Changing a nanobody against an SCP domain-containing protein

A tyrosine on a β-strand marks this site on the target, an SCP domain-containing protein from the Bacteroidota/Chlorobiota group. The nanobody's CDR3 loop pairs with that strand, backbone to backbone, while CDR1, CDR2 and framework residues meet a neighbouring helix and its flanking loops. All structures and binding effects here, however plausible, are computed rather than measured.

Target sequence: MLAEILVALLVTVFSIQEGSHAPIVRHRPDSLEANVVAVVNSVRSDPASFIPAVDRYERHVRSFTKDPTALRRAVLEVRTVLKKLKPLPPLIISDALQAAADLHALDIETYGTMGHIGHDGSDPSTRIAKFGRFTSYGENVTYGHMTAELIVASFLVDEGTPDRGHRKSLLAPNYTAIGVGIGSHVTYSRACVIVVGEP

Starting nanobody: EVQLVESGGGLVQPGGSLRLSCAASGFSIINLKMAWFRQAPGKEREFVAESRIGRPPRYGASVVGRFTMSRDDSKNTVYLQMNSLRAEDTAVYYCAAFELLGPYQYRGYWGQGTLVTVSS

Numbering runs sequentially along each chain and follows no antibody scheme. Each step is compared with the parent sequence, the best design up to that point.

1. Put simply, Y106Q is predicted to make the binder stick far less tightly. Binder Y106 rests against target P124, S125 and the strand tyrosine, Y137, whose backbone it also hydrogen-bonds. With glutamine, the binder cannot be placed reliably. A flexible amide probably cannot replace a broad ring spanning helix and strand, and Y106 stays.

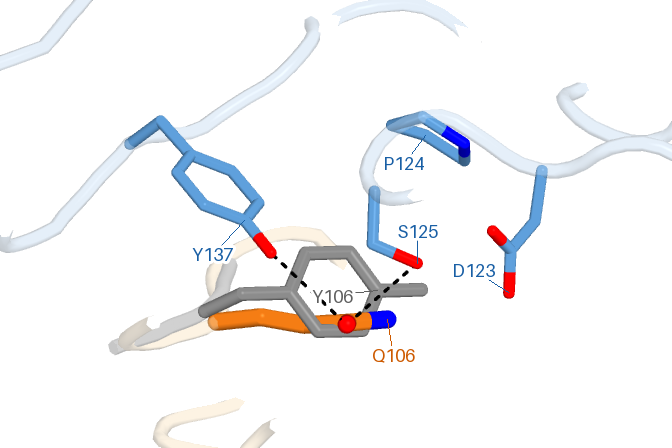
Y106Q is shown with the old side chain gray, the new one orange, and target D123, P124, S125 and Y137 blue. Dashes in these pictures mark polar contacts in a single prediction; the description keeps to bonds found in a majority of the models.

2. Y104L with Y106S, set against the parent sequence, gives far worse predicted binding. Binder Y104 normally touches target H116 and P124 and pairs with the backbone of target E139. The variant has no dependable bound structure. Losing the binder's Y106 ring could be enough to explain this, so the leucine's effect is unknown.

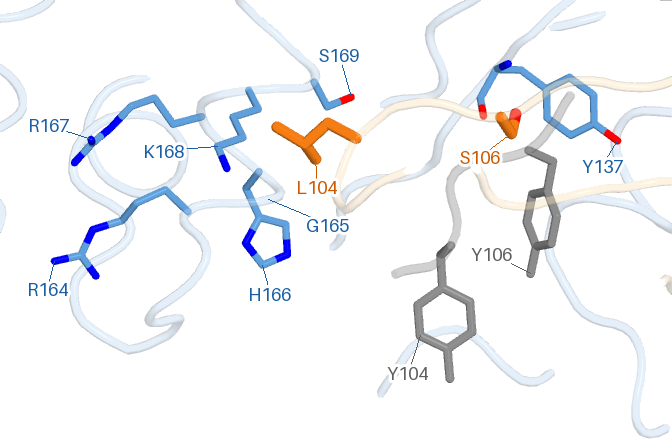
The Y104L and Y106S variant is laid onto the earlier pose beside target Y137 and R164 through S169.

3. If the binder takes F98M, it is expected to bind more strongly. Binder F98 contacts target S125, A129 and Y137, whereas methionine keeps only S125. The salt bridge from binder R52 to target D123 also disappears. A flexible side chain may fit more easily here, but the contacts do not explain the gain. F98M enters the parent sequence.

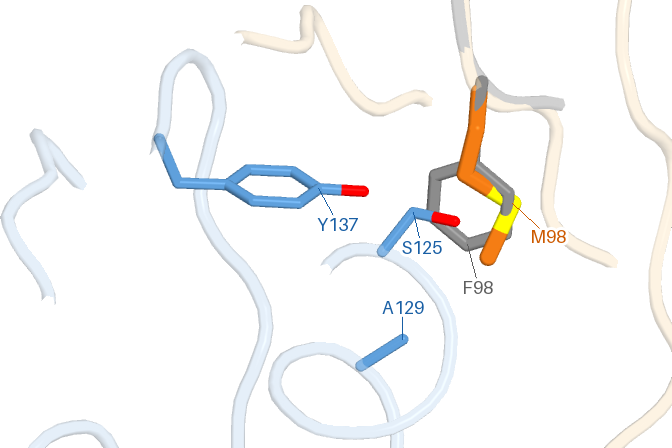
F98M is shown with target S125, A129 and Y137.

4. Carrying R58Q and R107Q, the binder is greatly impaired in modelled binding. Binder R58 hydrogen-bonds to the backbone of target D120 and lies along G121 and S122, while binder R107 only grazes target T135 through Y137. No convincing complex emerges. Loss of R58's hold on the loop is a plausible cause, though the changes are not separated, and both arginines stay.

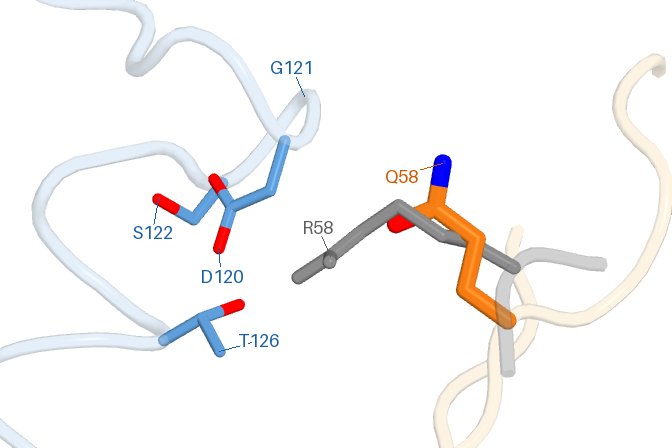
R58Q is shown with target D120, G121, S122 and T126.

5. Here's what Y104G does: it sharply lowers predicted affinity. Glycine keeps the backbone hydrogen bond to target E139 but has no ring to cover target H116 and P124. Binder R58 also leaves target S122, although binder R52 regains its salt bridge to target D123. Lost packing or a looser loop may be costly in this particular parent sequence, which stays as it is.

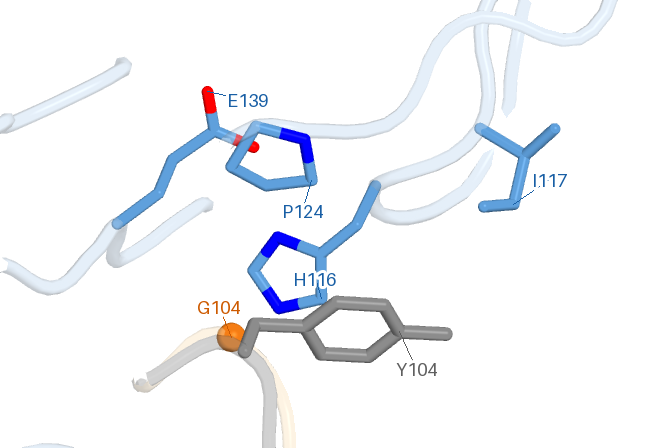
Y104G is shown with target H116, I117, P124 and E139.

6. In short, Q105R with G108S makes the modelled binder stick more tightly. Binder Q105 touches target G138 and hydrogen-bonds to Y175. Arginine instead lies against target G165 and forms a salt bridge with D163, despite the nearby positive charge of K168. Binder S108 keeps glycine's backbone bond to target T135 and adds packing and a hydrogen bond to Y137. Either change could help, and both are carried forward.

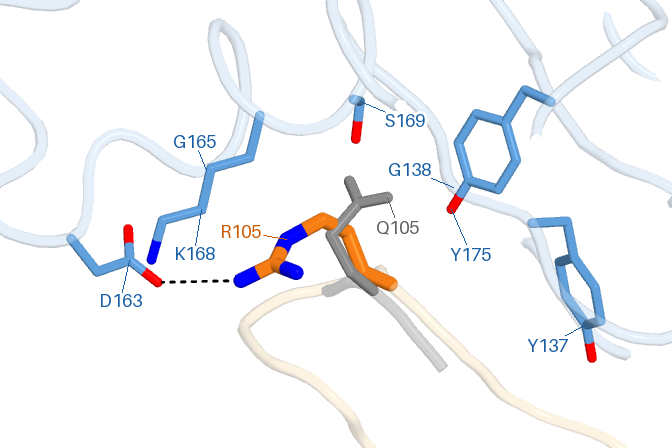
Q105R is shown with target residues including G138, D163, G165, K168 and Y175.

7. R52Y, I53S and Y104G, compared with the parent sequence, give better predicted binding. Binder Y52 brushes target D123, where arginine had no lasting contact, and binder position 53 stays off the interface. Binder G104 retains the backbone bond to target E139 but gives up H116, I117 and P124, while binder Y106 gains contact with target D123. These contacts do not explain the contrast with step 5. The effect of Y104G apparently depends on its companions or on the newer parent sequence. All three changes are kept.

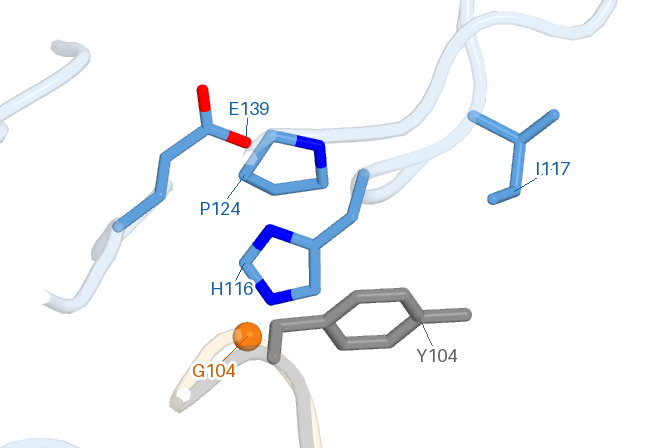
Y104G appears beside target H116, I117, P124 and E139.

8. If S108Y is introduced, the binder is expected to bind much less strongly. Tyrosine keeps the backbone pairing with target T135, spreads over S125, A129, T135 and Y137, and hydrogen-bonds to the S125 backbone. Serine's hydrogen bond to target Y137 is lost, however. The wider contact seems not to compensate for that small, well-placed hydroxyl, so S108 stays.

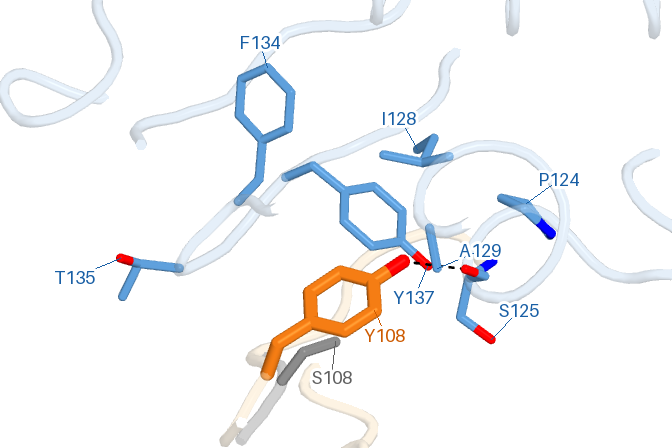
S108Y is shown with target residues including S125, A129, T135 and Y137.

9. With K33R, R58Y and G102S, the binder's computed binding falls far below that of the parent sequence. Binder R33 preserves lysine's salt bridge to target D123 and hydrogen bond to S125, but not its bond to T126. Binder F37, F47 and E50 lose that threonine too. Binder Y58 lets go of the target's D120 loop, and binder S102, like glycine, only skims target D163. A poorer grip on helix and loop is the likely cost, and none of the changes is kept.

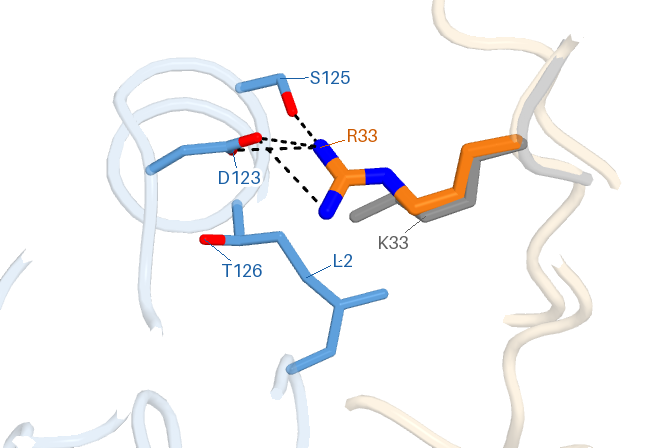
K33R is shown near target D123, S125 and T126, with the old binder laid onto the new pose.

10. Here's the effect of S108M: predicted affinity drops steeply. Methionine still touches target Y137 and pairs with the T135 backbone, but it has no hydroxyl to bond with Y137. Binder Y106 also loses contact with target D123. As in step 8, the missing hydrogen bond and extra bulk are plausible causes, and serine remains.

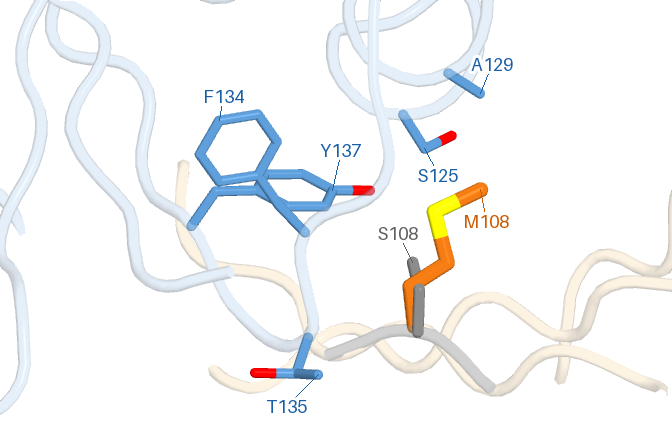
S108M is shown with target S125, A129, F134, T135 and Y137.

11. Put simply, P103L is predicted to leave the binder sticking about as tightly as before. Binder P103 is at the very edge of contact with target H116 and D163, and leucine settles against H116. This extra packing brings no clear benefit, so the parent sequence keeps proline.

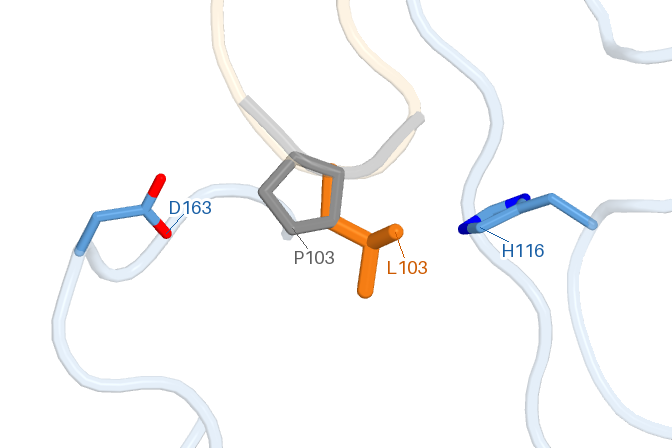
P103L is shown with target H116 and D163.

12. S108G, set against the parent sequence, gives worse predicted binding. The backbone bond to target T135 survives, but the packing and hydrogen bond with target Y137 go. This reversal isolates one change from step 6 and supports a contribution from serine itself, which is retained. Glycine costs less than tyrosine or methionine, suggesting that bulk carries a further penalty.

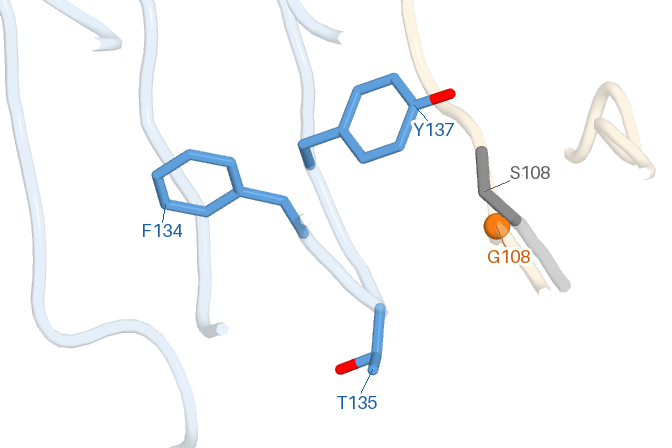
S108G is shown with target F134, T135 and Y137.

13. If the binder takes K33Y and Y106R, it is expected to bind far less strongly. The parent sequence uses K33 to pair with target D123 and hydrogen-bond to S125 and T126, and its Y106 covers target D123 through S125 and Y137. The variant's position on the target is uncertain. Losing either the charge at 33 or the ring at 106 could be responsible, and both changes are dropped.

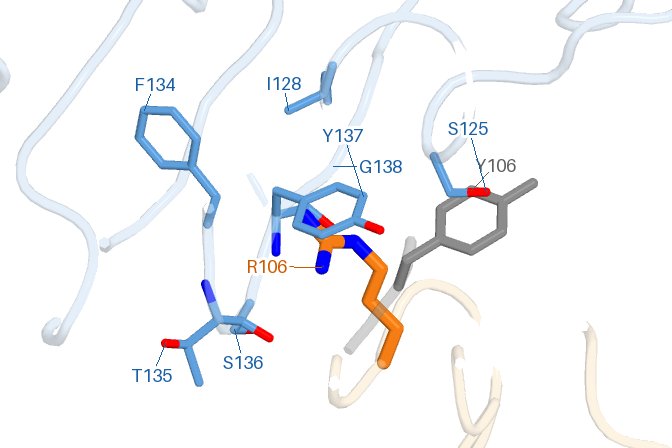
Y106R is shown near target S125, I128 and F134 through G138, with the variant laid onto the earlier pose.

14. Carrying Y52T and R107W, the binder is severely impaired in predicted binding. Binder Y52 only brushes target D123, and binder R107 hardly reaches target T135 and S136, yet the variant finds no trustworthy placement. Such light contacts do not explain the loss. R107 also changes in step 4, so it may have an indirect role, but neither step isolates it. The parent sequence stands.

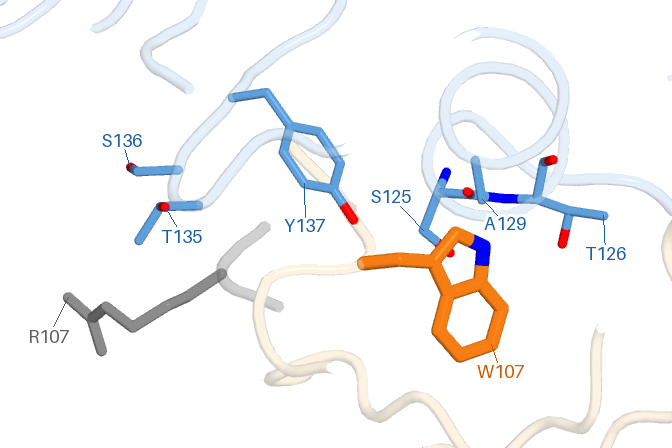
R107W is shown near target S125, T126, A129 and T135 through Y137, with the variant laid onto the earlier pose.

15. Here's what E50D, R58H and G104P do together: they greatly lower computed affinity. Binder D50, shorter than glutamate, loses the hydrogen bond to target T126, and binder H58 no longer holds target D120 through S122. Binder P104 keeps the backbone bond to target E139 and adds packing on E139, G165 and H166. The lost polar contacts may outweigh this, or proline may strain the loop. None is carried forward.

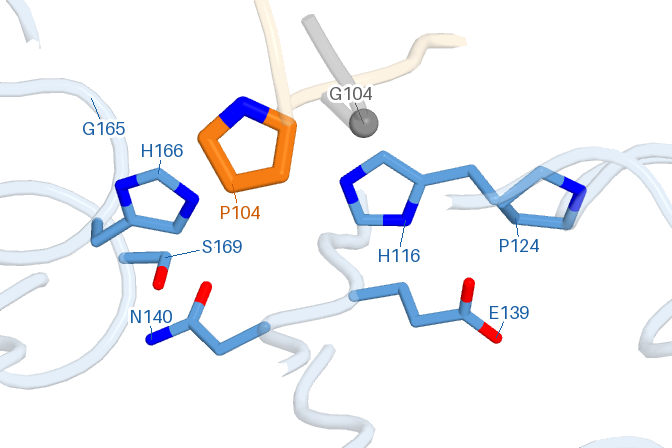
G104P is shown with target residues including H116, E139, G165 and H166.

16. In short, P57I, M98F and S108G make the modelled binder stick far less tightly. Binder position 57 has no lasting target contact either way, and binder F98 touches target S125 just as methionine does. Binder G108 loses serine's contacts with target Y137, and binder F37 leaves target T126. Undoing two favorable changes probably contributes, and removing proline may alter CDR2. The parent sequence is unchanged.

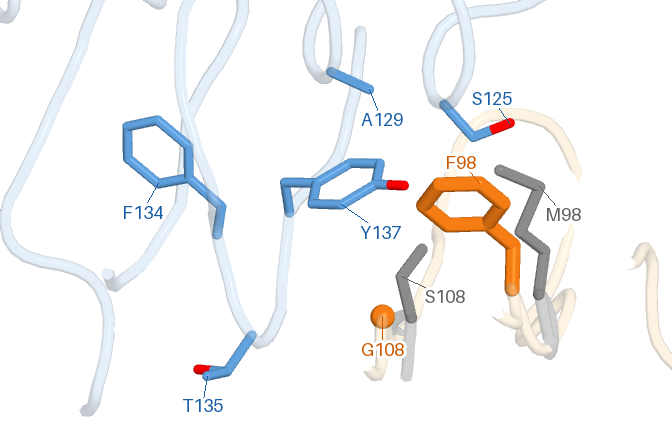
S108G and M98F are shown with target S125, A129, F134, T135 and Y137.

The best design overall comes from step 7. It carries R52Y, I53S, F98M, Y104G, Q105R and G108S, has a confidently modelled interface, and is predicted to bind far better than the starting nanobody.

Final sequence: EVQLVESGGGLVQPGGSLRLSCAASGFSIINLKMAWFRQAPGKEREFVAESYSGRPPRYGASVVGRFTMSRDDSKNTVYLQMNSLRAEDTAVYYCAAMELLGPGRYRSYWGQGTLVTVSS

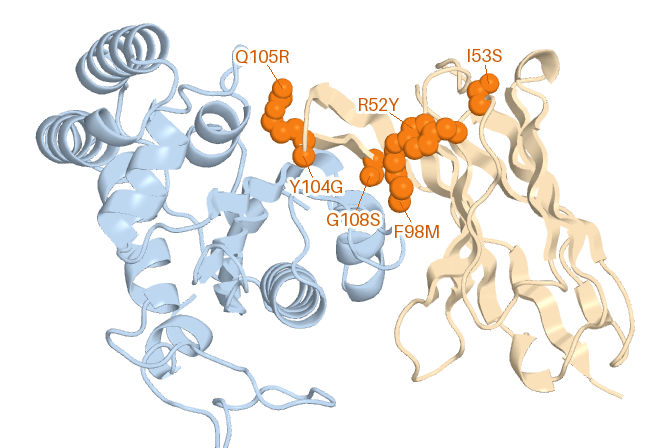
The whole final complex is shown with the target pale blue, the binder pale orange, and side chains that differ from the start as orange spheres.

Along the target's strand, the predictions favor backbone pairing from binder positions 104, 106 and 108 to target E139, Y137 and T135. They favor tyrosine at binder 106 to span strand and helix, and serine at 108 as a small hydrogen-bonding partner for target Y137. Methionine is preferred to phenylalanine at binder 98. Arginine at binder 105 complements target D163, though its benefit is never isolated.

Around the helix, the favored designs keep binder K33 as a positive partner for target D123, binder E50 long enough to reach target T126, and binder R58 bonded to the backbone of target D120, although the evidence for each comes from combined changes. The binder's framework aromatics F37, F47, Y94 and W110, never varied here, cover target T126, A129 and R133.

The predictions argue against removing the ring at binder 106, putting bulk at 108, or giving up those polar contacts for more packing. Glycine at binder 104 is favored only in the company of other changes, and even a lightly touching residue such as binder R107 should not be assumed free to vary.